# Mutational analysis of a nanobody against a clostridial protein

The target is the Rho termination factor-like N-terminal domain-containing protein from Clostridium.

Target sequence: MFKLKKLNVIRIVETKEEKAVLESQGFEEMGEVKPDYDNMAYNDLKQIAKDKNVEGYFSMKKEDLIAVLKGLESEGK

Starting nanobody (both chains numbered sequentially): EVQLAESGGGLVEPGGSLRLSCAASGRTSSILGMGWGRQAPGKQRELVATIFRSGKISYVDSVKGRFTISRDNAKNTVYLQMNSLKPEDTAVYYCNALWRATSNRIAMSWGQGTQVTVSS

All structures and binding effects described here are predicted by computation rather than measured in the laboratory.

## 1. F52N+S58F

In CDR2, Phe52 rests against target Gly71, and Ser58 grazes target Ala67. Following F52N+S58F, predicted binding is reduced, so the starting design remains the current lead. No reliable pose emerges, leaving no contacts to explain the loss.

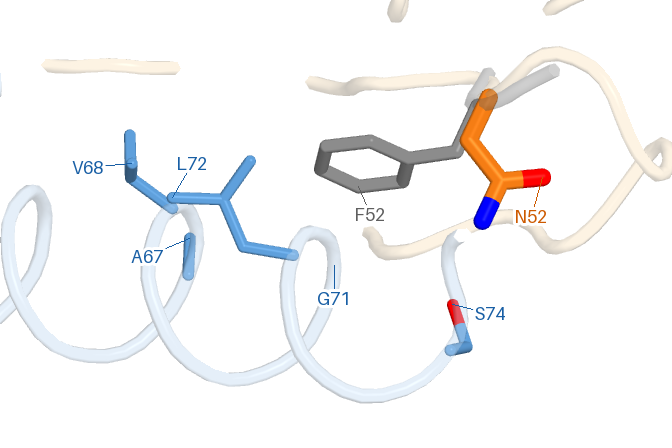
F52N overlaid on the earlier pose, with the old side chain gray, the new orange, and target residues including Gly71 and Leu72 blue. Each close-up shows one of several predicted models, with close polar atoms joined by dashes; the text goes by what most predictions agree on, which may be fewer bonds.

## 2. F52W+S58Y

The same residues, facing target Gly71 and Ala67, now become tryptophan and tyrosine. The computed effect on binding is positive, and both mutations are carried forward. Trp52 spreads across target Val68, Gly71, Leu72 and Glu75, while Tyr58 settles against target Ala67. The small glycine and alanine probably leave room for broad rings on this helix.

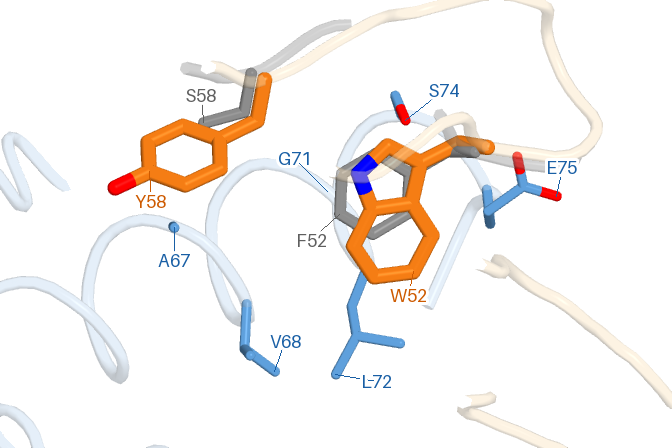
F52W+S58Y beside target Ala67, Val68, Gly71, Leu72 and Glu75.

## 3. Y58T+N104G

Tyr58 covers target Ala67, and Asn104 in CDR3 makes a backbone hydrogen bond to target Asn53. Relative to the current lead, this candidate is predicted to be a poorer binder and is dropped. Thr58 has no stable contact, and Gly104 only brushes target Asn53. Either lost packing or a more flexible loop could be responsible.

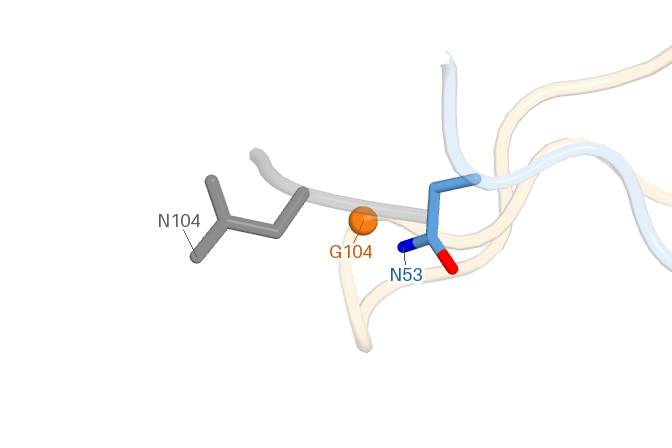
N104G beside target Asn53.

## 4. K56H+N104Y

Lys56 in CDR2 lies against target Ser74, while Asn104 bonds to target Asn53. According to the structural model, K56H+N104Y leaves binding essentially unaffected, and the lead stands. Both contacts survive, suggesting that neither depends on the original side chain.

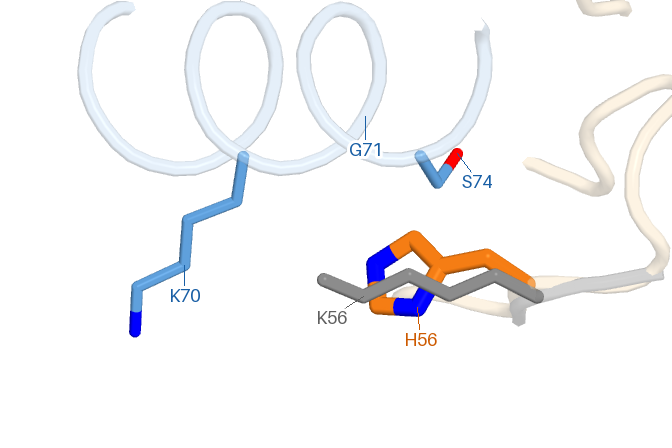
K56H near target Lys70, Gly71 and Ser74.

## 5. S54H+I106M

Ser54 in CDR2 hydrogen-bonds to target Ser74 and Glu75. Ile106 in CDR3 pairs its backbone with target Asn53 and Glu55 and nestles against target Val54 and Leu72. Under S54H+I106M, predicted affinity moves sharply downward, and the pair is rejected. The binder cannot be placed with confidence, so the cause remains unresolved.

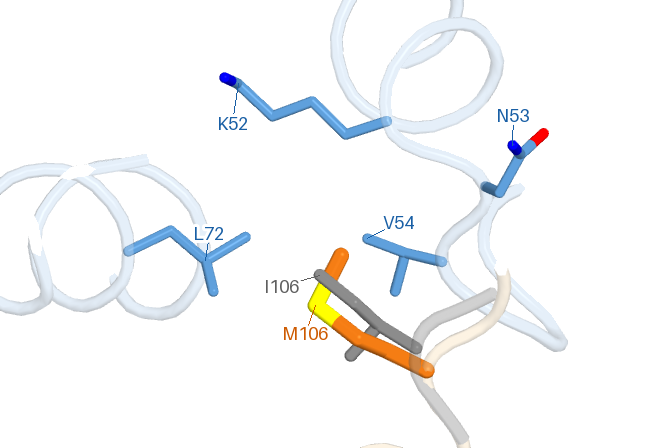
I106M among target Lys52, Asn53, Val54 and Leu72.

## 6. L32N+A107N

Leu32 in CDR1 touches target Lys77, and Ala107 in CDR3 skims target Glu55. The L32N+A107N variant is expected to bind worse and is set aside. Asn32 now meets target Glu75, and Asn107 meets target Glu55. Binder positions 32 and 100 both lose contact with target Lys77, which may outweigh these gains.

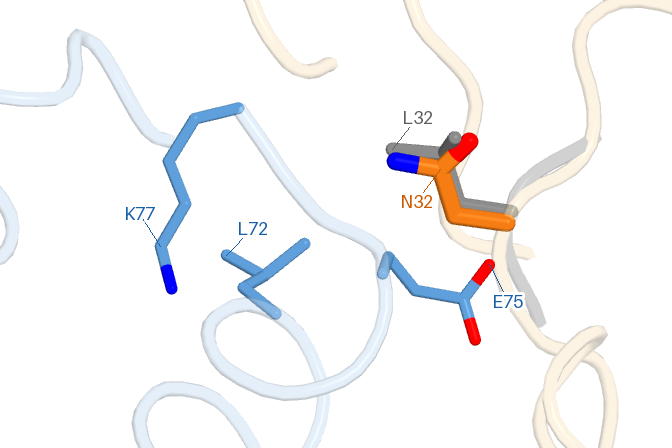
L32N near target Leu72, Glu75 and Lys77.

## 7. L98F+S103G

In CDR3, Leu98 contacts target Val68, whereas Ser103 has no lasting partner. Following L98F+S103G, modelled binding is enhanced, and this candidate becomes the current lead. Phe98 stays on target Val68 and Gly103 just reaches target Asn53, although some contacts elsewhere disappear, including the Asn104 backbone bond. The ring may fill space better, or glycine may relax the loop; their contributions cannot be separated.

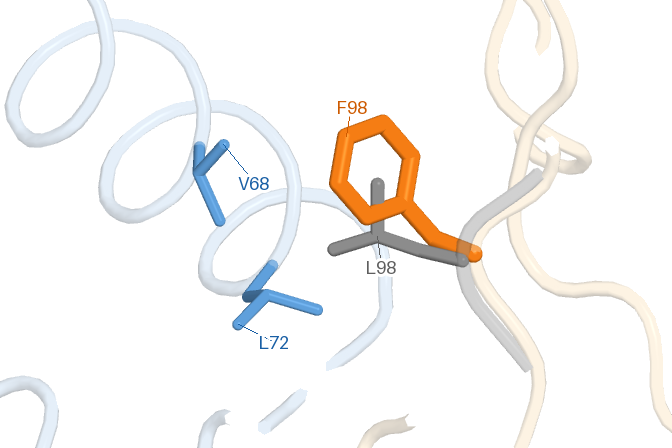
L98F beside target Val68 and Leu72.

## 8. L32A+I106E

Leu32 meets target Lys77, and Ile106 bridges the target's Asn53–Glu55 loop and Leu72. Relative to the current lead, L32A+I106E gives a far poorer predicted binder and is discarded. The pose shifts: Ala32 touches target Glu75, while Glu106 loses the backbone pairing and packing. A carboxylate plausibly fits badly against nonpolar residues so near target Glu55.

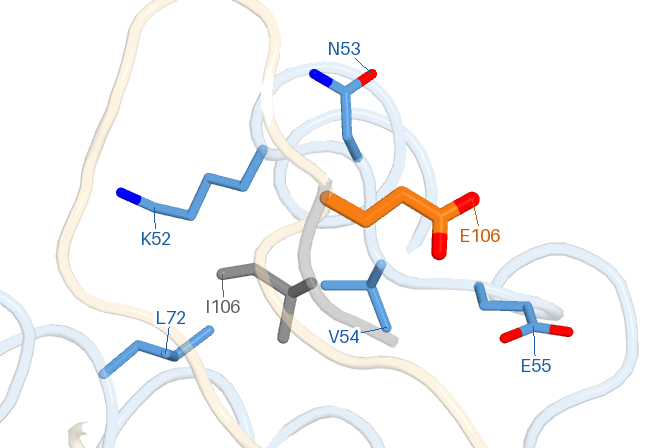
L32A+I106E at position 106, with target Asn53, Val54, Glu55 and Leu72.

## 9. K56F+M108I

Lys56 lies along target Lys70 and Ser74, while Met108 in CDR3 lightly touches target Glu55, Gly56 and Met60. The predicted effect of K56F+M108I on binding is positive, and both join the lead. Phe56 extends the packing to target Gly71, and Ile108 gains a backbone hydrogen bond to target Glu55. Either could help, as could removing a positive charge beside target Lys70.

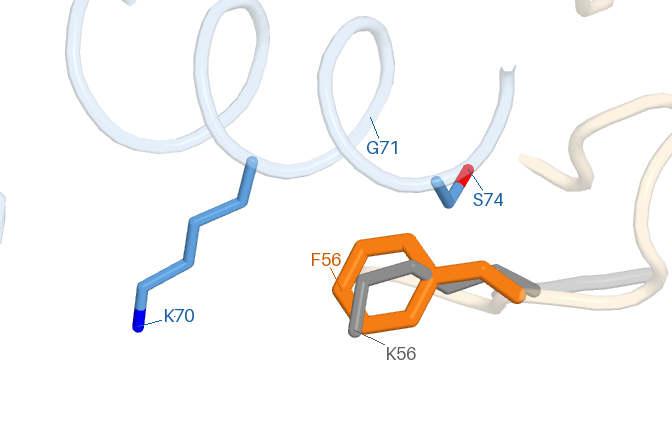
K56F against target Lys70, Gly71 and Ser74.

## 10. I106R+I108V

Both isoleucines make backbone bonds to target Glu55, and Ile106 also sits against target Val54 and Leu72. According to the model, I106R+I108V decreases binding, so both isoleucines stay. The contacts persist and do not explain the decline, though partly burying arginine's charge or shrinking residue 108 might.

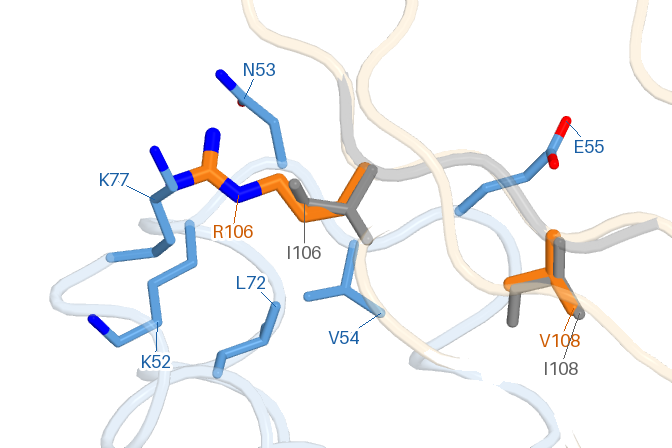
I106R+I108V near target Asn53, Val54, Glu55 and Leu72.

## 11. L32D+I106Q

Leu32 adjoins target Lys77, and Ile106 holds the target loop around Val54. Under L32D+I106Q, computed affinity hardly moves, and neither mutation is adopted. Asp32 forms a salt bridge with target Lys77, perhaps offset by repulsion from target Glu75. Gln106 preserves the backbone pairing and packing, suggesting that a neutral polar side chain can serve here.

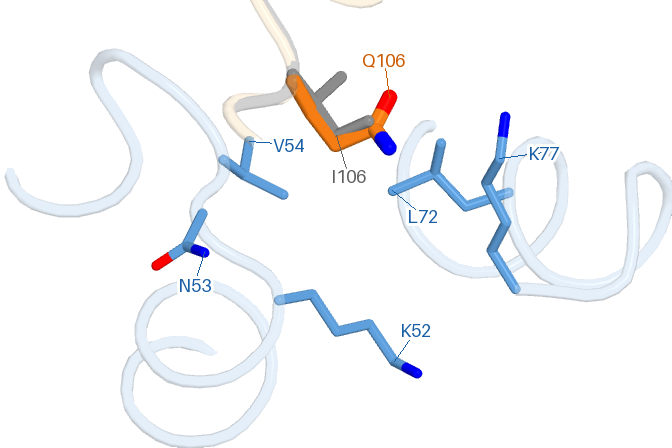
I106Q among target Asn53, Val54, Leu72 and Lys77.

## 12. R53T+F56L

Arg53 in CDR2 has a backbone bond to target Glu75, and Phe56 covers target Lys70, Gly71 and Ser74. The R53T+F56L variant is expected to bind about equally, leaving the lead unchanged. Leu56 retains only target Ser74, while Thr53 adds a hydrogen bond to target Glu75 as binder Ser54 loses one. The gains and losses may cancel.

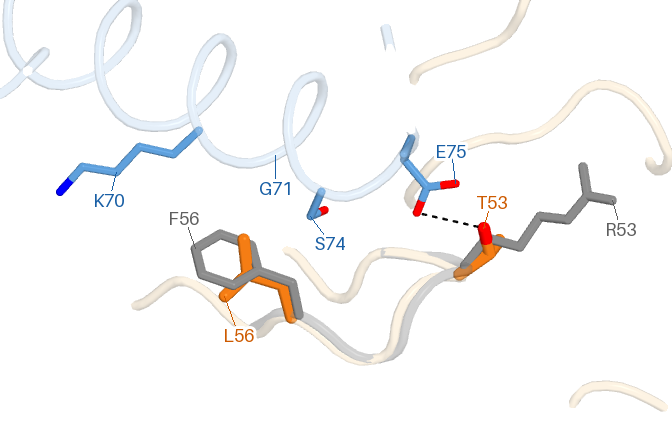
R53T+F56L beside target Lys70, Gly71, Ser74 and Glu75.

## 13. R53K+N104L

Arg53 bonds to target Glu75, while Asn104 only grazes target Lys52 and Asn53. Following R53K+N104L, predicted binding is essentially unaltered, and the lead is retained. The new residues repeat these contacts, consistent with neither side chain contributing much.

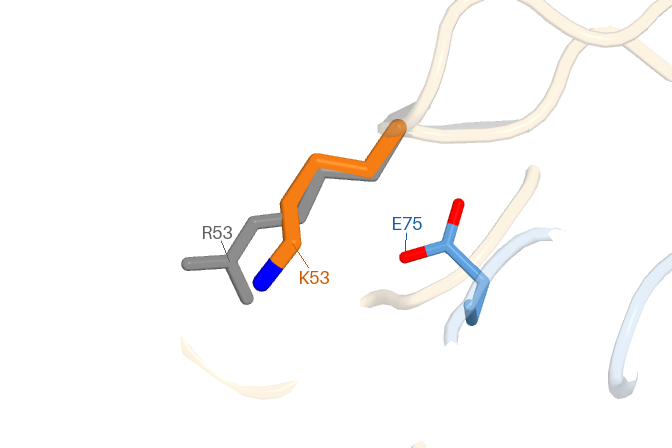
R53K beside target Glu75, with the old binder overlaid on the new pose.

## 14. W52Y+N104Y

Trp52 lies over target Gly71 and Leu72, and Asn104 skims target Lys52 and Asn53. The modelled effect of W52Y+N104Y on binding is negative, and the pair is dropped. Tyr52 touches target Gly71 and Glu75 but not Leu72, while Tyr104 stays peripheral. Because N104Y is tolerated in candidate 4, the smaller ring at 52 is the likelier cause.

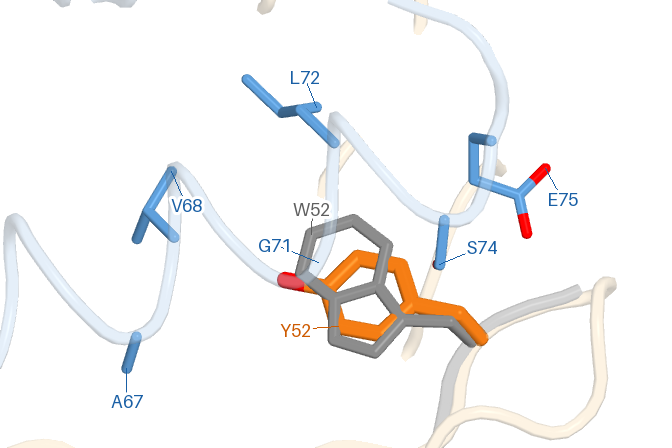
W52Y near target Gly71, Leu72 and Glu75, with the old binder overlaid on the new pose.

## 15. W52S+R105E

Trp52 covers target Gly71 and Leu72, whereas Arg105 in CDR3 scarcely reaches target Asn53. Relative to the current lead, this candidate is a much poorer predicted binder and is rejected. No dependable pose is found. This echoes candidate 1 and suggests that position 52 needs a ring, although the charge reversal may contribute.

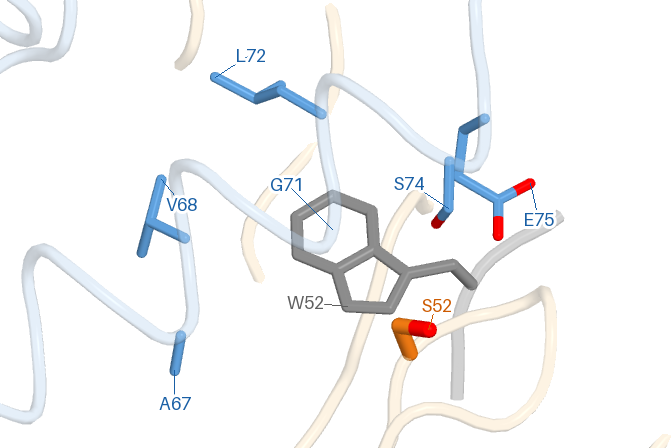
W52S near target Val68, Gly71 and Leu72.

## 16. S54F+Y58K

Ser54 hydrogen-bonds to target Ser74 and Glu75, and Tyr58 rests on target Ala67. According to the model, S54F+Y58K decreases binding, so neither is kept. Phe54 leans on target Glu75 and keeps the backbone bond, while Lys58 meets target Ala67 and Lys70. Losing the serine hydroxyl's bonds probably costs something, as may exchanging a ring for a charge.

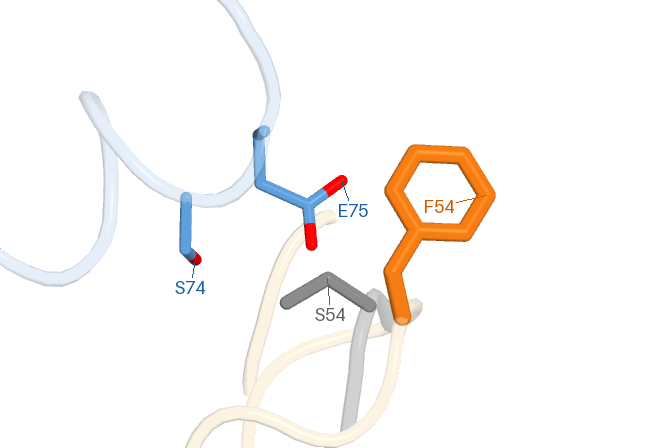
S54F beside target Ser74 and Glu75.

## 17. S54E+G103A

Ser54 engages target Ser74 and Glu75, and Gly103 brushes target Asn53. Under S54E+G103A, predicted affinity moves downward, and the lead holds. Ala103 makes no stable contact, while Glu54 loses the hydroxyl's bonds and brings negative charge close to target Glu75, a plausible source of the decline.

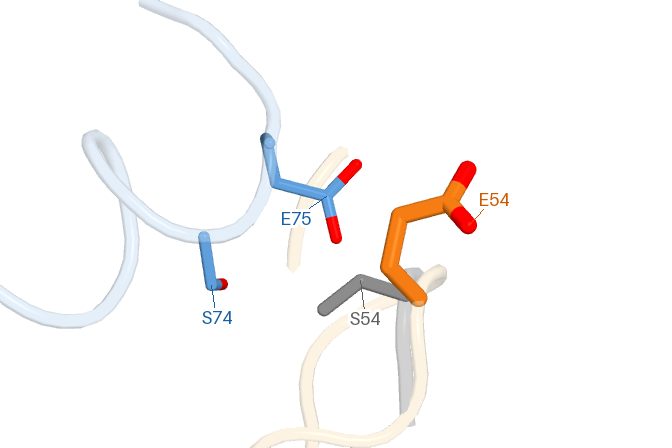
S54E beside target Ser74 and Glu75.

## 18. R53L+N104Q

Arg53 has its backbone bond to target Glu75, and Asn104 borders target Lys52 and Asn53. The R53L+N104Q variant is predicted to bind about equally and is not adopted. Leu53 keeps the bond and adds packing against target Glu75, while Gln104 remains marginal. The backbone at 53 seems to matter more than its side chain.

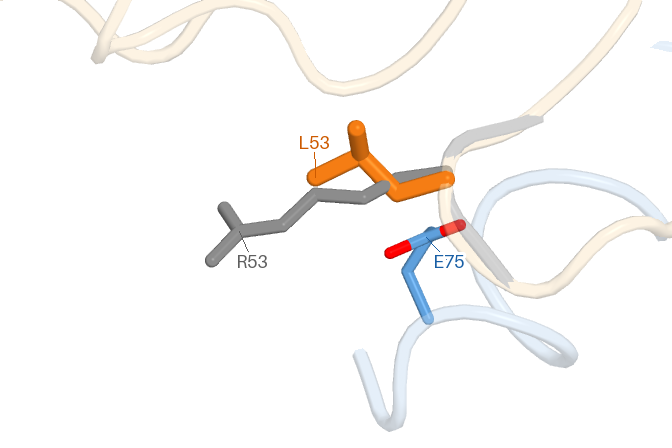
R53L beside target Glu75.

## What the predictions favor

The best design is candidate 9, carrying F52W+K56F+S58Y+L98F+S103G+M108I. It is predicted to bind far better than the starting nanobody, with moderate confidence in its interface.

Final sequence: EVQLAESGGGLVEPGGSLRLSCAASGRTSSILGMGWGRQAPGKQRELVATIWRSGFIYYVDSVKGRFTISRDNAKNTVYLQMNSLKPEDTAVYYCNAFWRATGNRIAISWGQGTQVTVSS

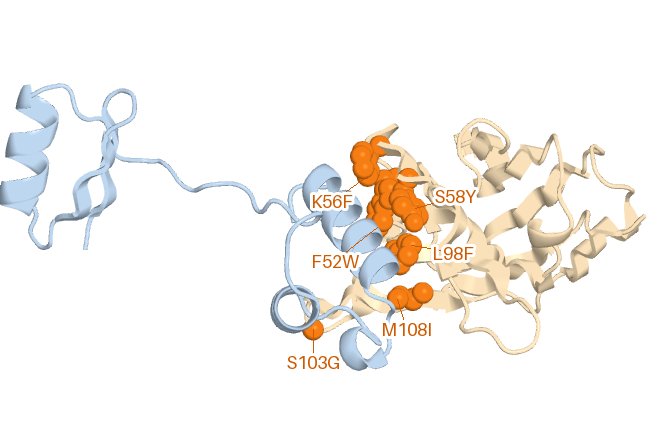
The final complex, with the target pale blue, the binder pale orange and side chains that differ from the start as orange spheres.

The predictions favor aromatic cover for the target helix from Ala67 to Ser74. The evidence is strongest for binder Trp52, accompanied by Tyr58, Phe98 and Phe56, although leucine at 56 is tolerated alongside R53T. Binder Ser54 supplies a small hydroxyl for target Ser74 and Glu75. Binder positions 106 and 108 hold the target's Asn53–Glu55 loop through backbone bonds; isoleucine suits both, and glutamine is tolerated at 106 alongside L32D. Framework Gln44, Glu46 and Leu47, never mutated, contact target Ser59, Lys61 and Asp64, while binder positions 53 and 104 accept varied side chains.

The predictions disfavor small polar residues at binder position 52, bulky or acidic ones at 54, threonine or lysine at 58, and charge or possibly methionine at 106. Because every candidate pairs two mutations, these single-position preferences remain inferences.